# Varying a minibinder against a bacterial WG repeat protein

The target was a bacterial WG repeat-containing protein, possibly a single domain of it, and the binder had 72 residues. All structures here were modeled, and all binding outcomes are predictions drawn from them, not measurements.

Target sequence: MLNEITLIMAKKDDLWGVINLKGETVVNFEFKEVTVHEDFDLIQVENESGVGFYDTNGKKLVPCSYKDSKRPFGYNHIPVLNEFWGLIDRNGNYIIKDNYLDIEGFINRNMIFLKNVEKKWGAVNVNLNLIIPFVYDDIRIVW

Starting binder: MEVKAYYDKDDGAIVLVYKYDNGKEKSVEIRFPDVTSLSKEVIKLGDGEYQVKIKVKDSDDDYELIFKLKDN

Predicted structure:
């Protein structure tokens, strides 16, 4: 849900960066891909070393190192992939260690769904207490 | 959704104007001096989502600007 544009993903000389409406560079033109997640105050960047993160003011938060990420679950809940999925905060500290085949988070509803290495889904709350045991082959969230 | 993009030479700004299906209209201005050419491409991504790519040239460089819009 992006209702107002304040940051622009821009490519110059085949490299991506981010500029603001004043034409000022927020993230330098040095990445093979950028994605702005303004509602979480995050800019996802990718170079040859992997995926990293800036805030929307252009401050580097997490250096490029992860193989992949997906849409942040919240301001401080960022899914990241190395060999497995895990969850980091804005400082790059693991909230959930990278031990899972998949992860989906709904922080505003106090639920984080995890697929373990036995291919079973379960869920924890944001304090990491077990809510749903790891016994289900698939999940579909209906709110 | 209808999308226009043009260069306002007096303001030194690229202007993106977009009109939702419900008739509501919004505009965004991006400060960008010395534009010599501008073109746009609109791609429907599905679920009411659109990608607008604006190709911009100034005297020195070529740029691509990407906007993602949603029409509800």

The binder's sixth strand lay along a target strand, with backbone hydrogen bonds from binder E64 to target K11 and from binder I66 to target M9. Binder L65, F67 and L69 covered a hydrophobic patch formed by target I5, I8 and A10. Nearby, binder V28, I30 and R31 met the target loop carrying L21 and K22.

Each mutant was made from the reference, the best design up to that point, and compared with it.

## 1. R31F

Binder loop residue R31 made a backbone hydrogen bond to target L21 and rested against target K22. With phenylalanine there, the design ranked lower. Both contacts survived, so they did not explain the decline.

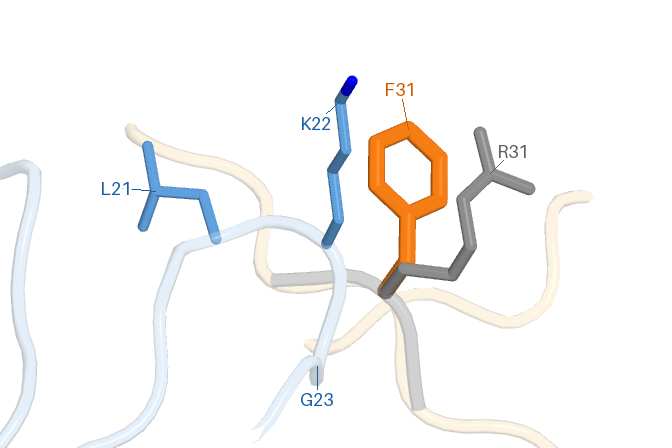
R31F beside target L21, K22 and G23, with the old side chain gray, the new one orange and target residues blue. The close-ups each come from a single predicted structure, whose polar contacts are dashed; the description keeps to bonds found in a majority of the models.

## 2. L65H/L69F

On the sixth strand, L65 contacted target I8 and A10, while L69 touched target I5. Predicted binding was far weaker, and the mutant could not be placed reliably. Polar histidine may have suited the hydrophobic patch poorly, though the bulkier F69 could also have contributed.

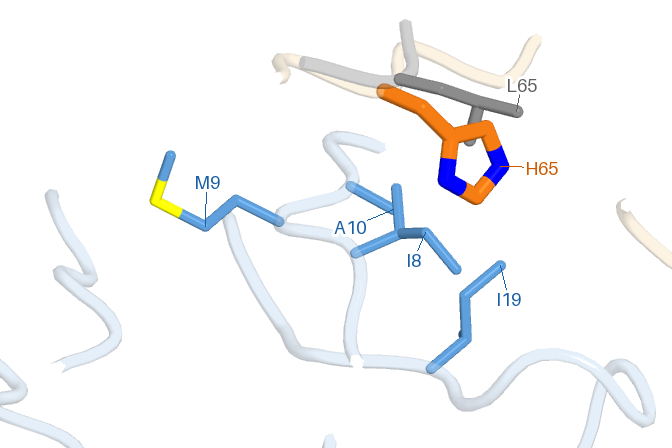
L65H overlaid on the reference pose, near target I8, M9, A10 and I19.

## 3. L16W/L65M

L16, on the second strand, only grazed target I5, whereas L65 lay against target I8 and A10. This pair was predicted to be severely damaging, leaving no dependable binding mode. Both replacements were hydrophobic, so size or shape was perhaps the problem.

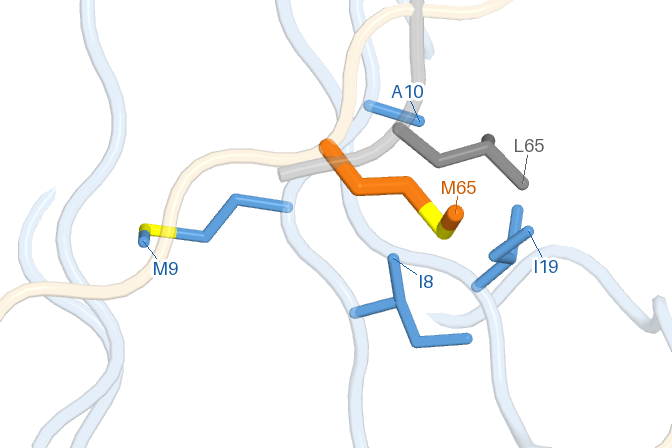
L65M near target I8, M9, A10 and I19.

## 4. E64S

E64 engaged target K11 through a backbone hydrogen bond, side-chain packing and a salt bridge. Predicted affinity decreased sharply, and the complex became uncertain. Serine can make the same backbone bond but is short and uncharged, suggesting that the acidic side chain mattered.

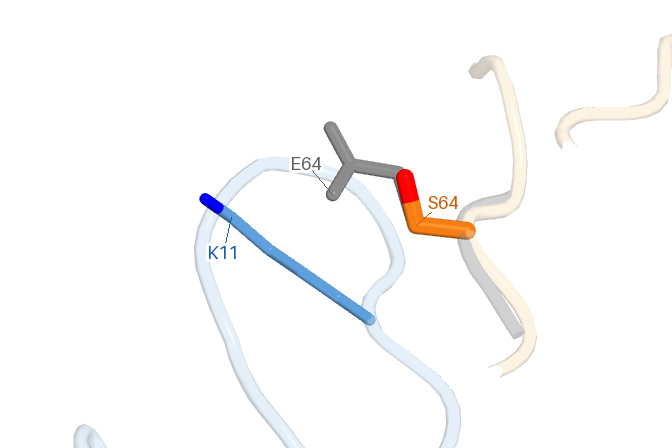
E64S opposite target K11.

## 5. E64D/I66Q

E64 paired with target K11, and I66 bonded to the backbone of target M9 while touching its side chain and target W16. The changes were predicted to be tolerated, ranking about level, and the reference stayed.

Both new residues kept these contacts, including the salt bridge, as expected of another acid at 64. Binder F32 gained target I19 and binder K70 formed a salt bridge with target D39, while binder D61 lost target K12.

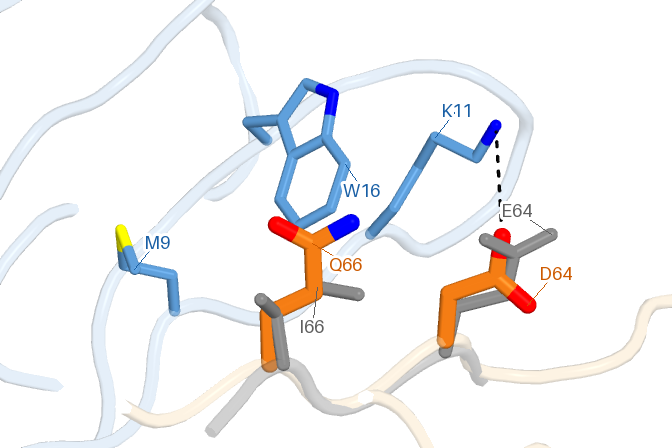
E64D/I66Q with target M9, K11 and W16.

## 6. K26G/S37D

K26, on the third strand, brushed target N3, and S37, on the fourth, had no lasting target contact. The mutant was far inferior by the score, with no trustworthy placement. Such marginal contacts could not account for this, but glycine and aspartate both favor strands poorly and may have unsettled the fold.

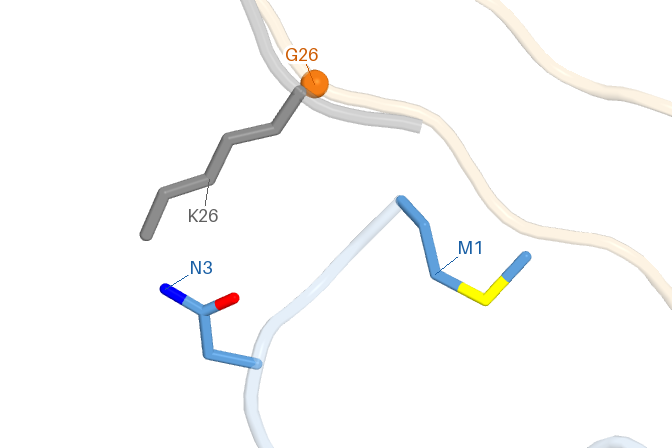
K26G near target M1 and N3.

## 7. Y18H/V28T

Y18, on the second strand, lightly touched target N3 and I5, and V28, on the third, leaned on target L21. Predicted binding was weaker. H18 made no consistent contact, while T28 still reached target L21. Added polarity beside hydrophobic target residues was a plausible cost.

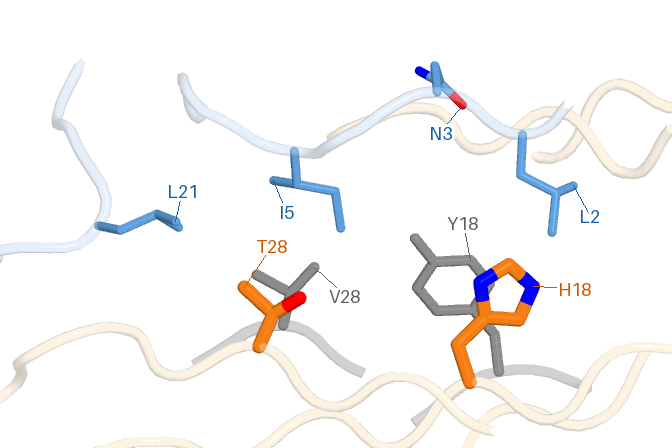
Y18H/V28T with target L2, N3, I5 and L21.

## 8. Y18F/I30L

Y18 skimmed target N3 and I5, while loop residue I30 nestled against target I8 and L21. The design ranked far lower and had no reliable pose. Leucine's different branching may have fitted badly, or the binder may have needed the tyrosine hydroxyl.

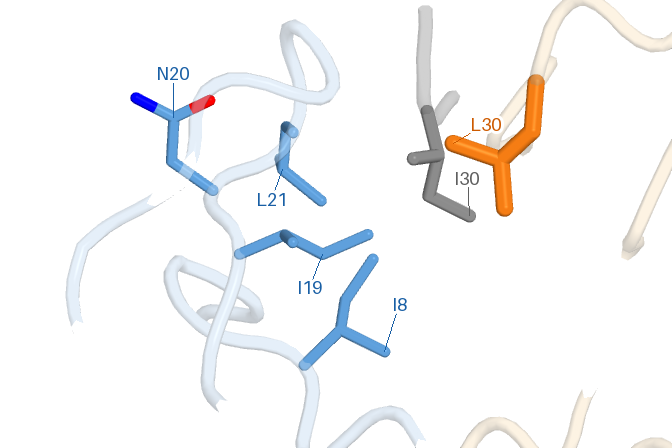
I30L near target I8, I19, N20 and L21.

## 9. Y63H

Y63, on the sixth strand, lay against target K12. Histidine was predicted to be highly damaging, and the model no longer settled on a convincing complex. Tyrosine's larger ring probably gave a better surface for the lysine's long aliphatic chain.

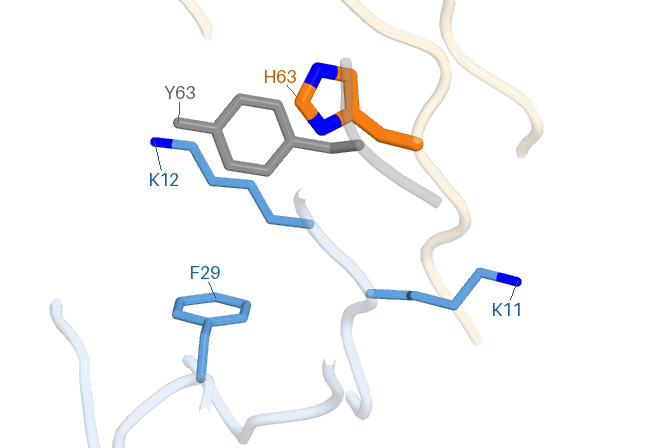
Y63H with target K11, K12 and F29.

## 10. L16M/L69Y

Both leucines faced target I5, L16 marginally and L69 directly. Predicted affinity decreased steeply, with the binder's position left unresolved. As in mutant 2, an aromatic ring at 69 may have been too bulky, but each time a second change clouded the cause.

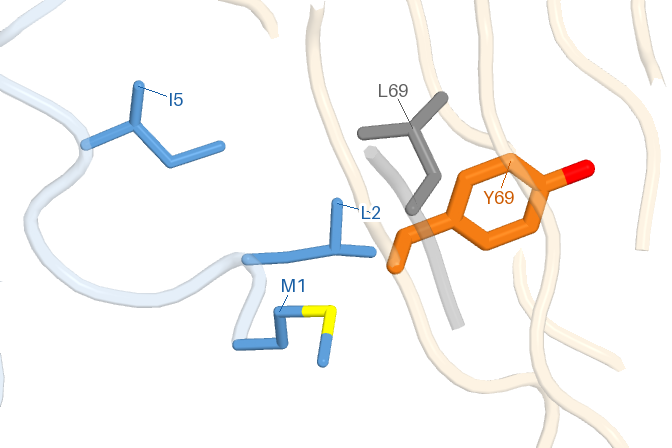
L69Y near target M1, L2 and I5.

## 11. I30P

I30 sat in the binder loop against target I8 and L21. The proline mutant ranked higher and became the reference. P30 kept both contacts, and binder K68 now reached target M9. Proline's compact ring may have stiffened the loop in a suitable shape while preserving a nonpolar surface.

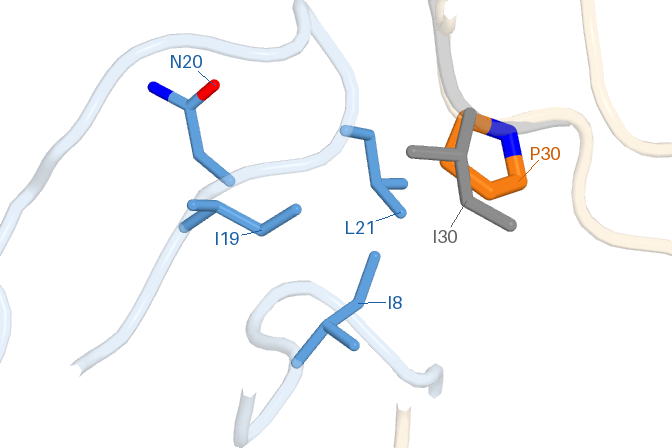
I30P with target I8, I19, N20 and L21.

## 12. R31V

R31, now following a proline, bonded to the backbone of target L21 and touched target K22. With valine, predicted binding was much weaker and no pose was dependable. Losing the long side chain may have left this design with too little supporting contact.

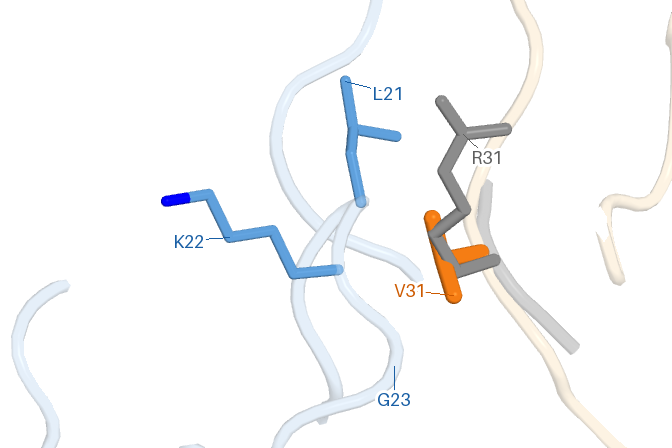
R31V beside target L21, K22 and G23.

## 13. R31P

This change also replaced the arginine that met target L21 and K22. The result was markedly inferior by the score, and its docking was uncertain. Proline lacks an amide hydrogen and restricts the backbone, so it may have disrupted the bond to target L21.

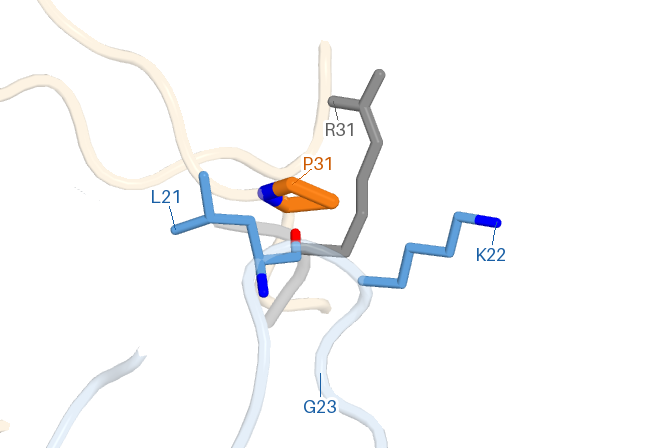
R31P beside target L21, K22 and G23.

## 14. F67Y

F67, on the sixth strand, covered target I5 and I8. Adding a hydroxyl was predicted to be very damaging, and no credible complex emerged. The polar group probably lacked room or a hydrogen-bond partner among these hydrophobic side chains.

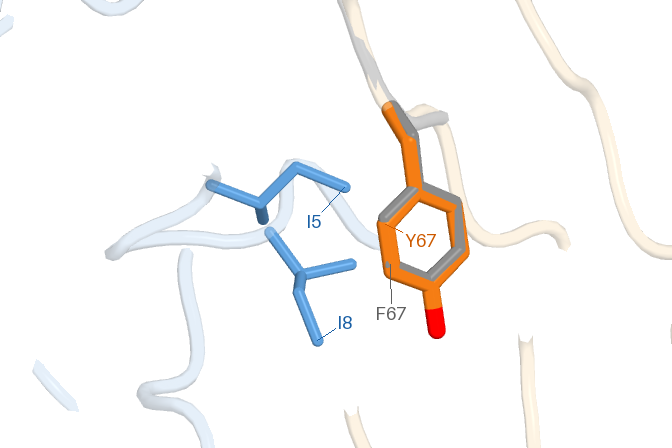
F67Y against target I5 and I8.

## 15. R31D/K70I

R31 contacted target L21 and K22, whereas K70, on the sixth strand, had no persistent target partner. The mutant ranked far lower, without a reliable placement. An acid near target K22 might have seemed attractive, but no benefit appeared, and the two changes could not be separated.

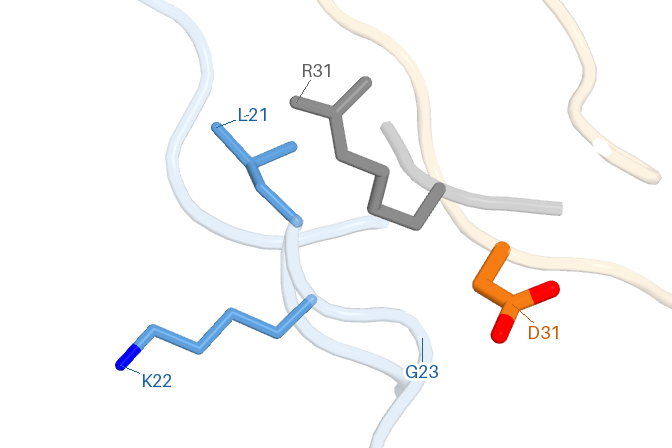
R31D beside target L21, K22 and G23.

## 16. R31V/K68Y

R31 met target L21 and K22, and K68, on the sixth strand, touched target M9. Predicted affinity increased, making this the reference. V31 and Y68 retained those contacts, and binder V28 gained target I5.

This design differed from mutant 12 only by K68Y, so tyrosine made the difference when valine occupied 31. Aromatic rings pair well with methionine, and firmer packing at target M9 may have offset the loss of arginine.

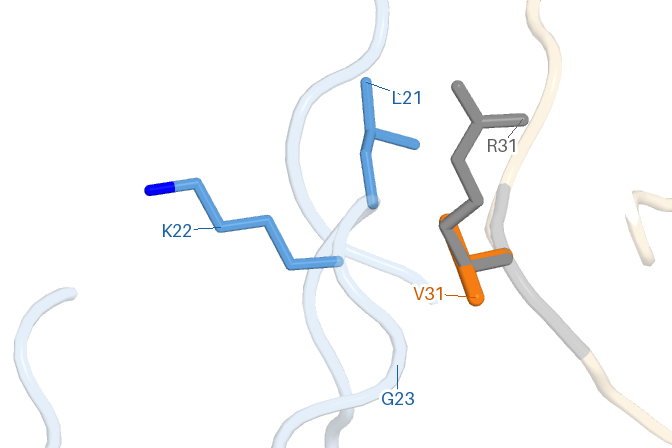
R31V, one of the two changes, with target L21, K22 and G23.

## 17. Y63E/E64Q

Y63 rested on target K12, and E64 formed the salt bridge to target K11. Predicted binding was far weaker, and the pose was lost. Removing the ring at 63 and the charge at 64 echoed mutants 9 and 4, so either loss might have sufficed.

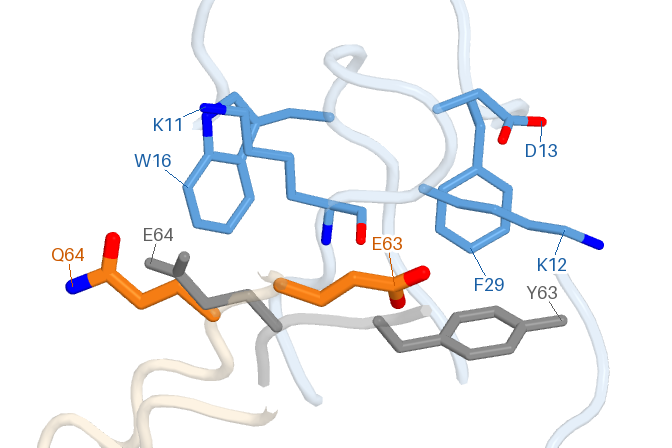
Y63E/E64Q with target K11, K12, D13, W16 and F29.

## 18. E29Q/E64D

Binder loop residue E29 made only glancing contact with target L21, while E64 paired with target K11. The mutant ranked about the same and was not carried forward. Q29 remained peripheral, and D64 kept the backbone bond, packing and salt bridge, again suggesting that charge mattered more than length.

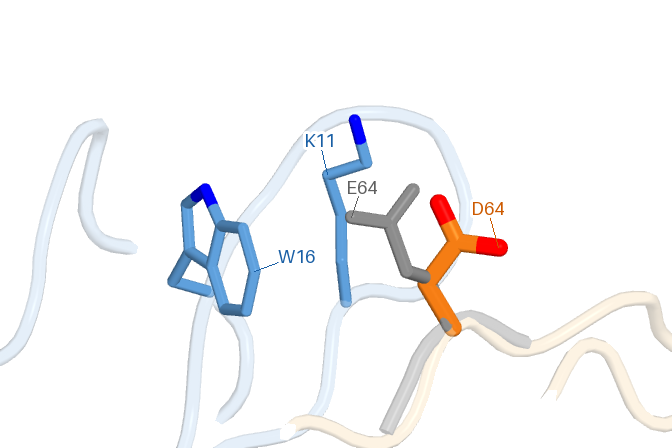
E64D with target K11 and W16.

## 19. D58T/N72Q

Neither D58, on the fifth strand, nor the terminal N72 touched the target consistently. The pair was predicted to be advantageous and became the reference. The new residues also lacked steady contacts, but binder Y63 gained target F29. The benefit was probably indirect, perhaps through threonine's preference for strands, though neither change was tested alone.

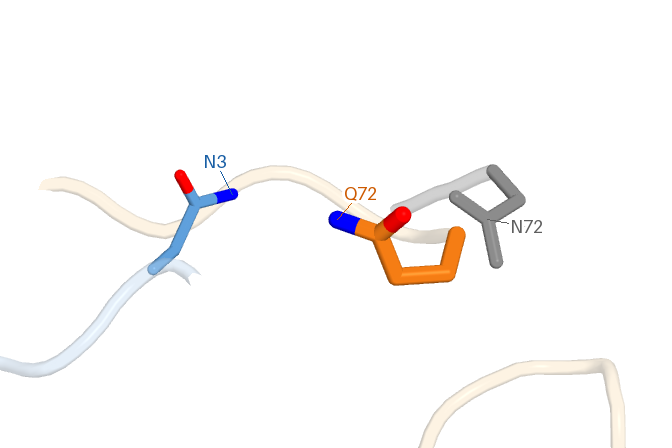
N72Q near target N3.

## The final design

The best design, mutant 19, carried I30P/R31V/D58T/K68Y/N72Q. It ranked far higher than the start, and its interface was modeled with confidence.

Final binder: MEVKAYYDKDDGAIVLVYKYDNGKEKSVEPVFPDVTSLSKEVIKLGDGEYQVKIKVKTSDDDYELIFYLKDQ

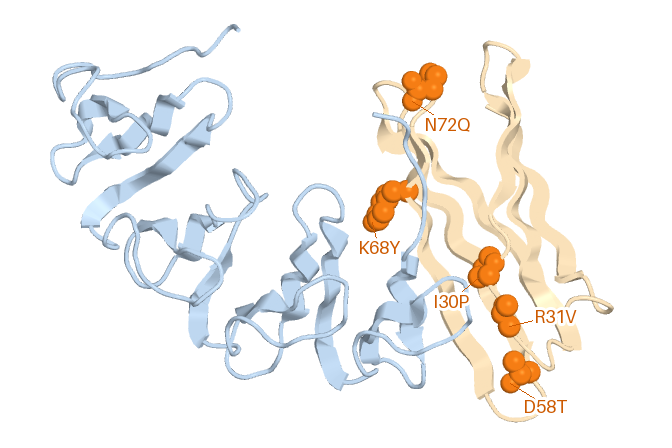
The final complex, with the target pale blue, the binder pale orange and side chains that differ from the start as orange spheres.

## What this target wants

The predictions favored a binder strand paired with target M9 and K11 through binder positions 66 and 64. Its side chains were best matched by an acid at 64 for target K11, tyrosine at 63 for target K12 and F29, and tyrosine at 68 for target M9. Position 66 accepted glutamine as well as isoleucine, at least alongside D64.

Over target I5, I8 and A10, the models preferred binder L65 and F67, with leucine retained at 69. Around target L21, they favored valine at binder 28, proline at 30 and an intact backbone bond from 31, where valine worked only together with Y68.

The predictions argued against a neutral residue at 64, histidine at 63, a hydroxyl on F67 and proline at 31. Extra bulk or polarity over the hydrophobic patch also looked unfavorable, though that evidence came mostly from paired changes.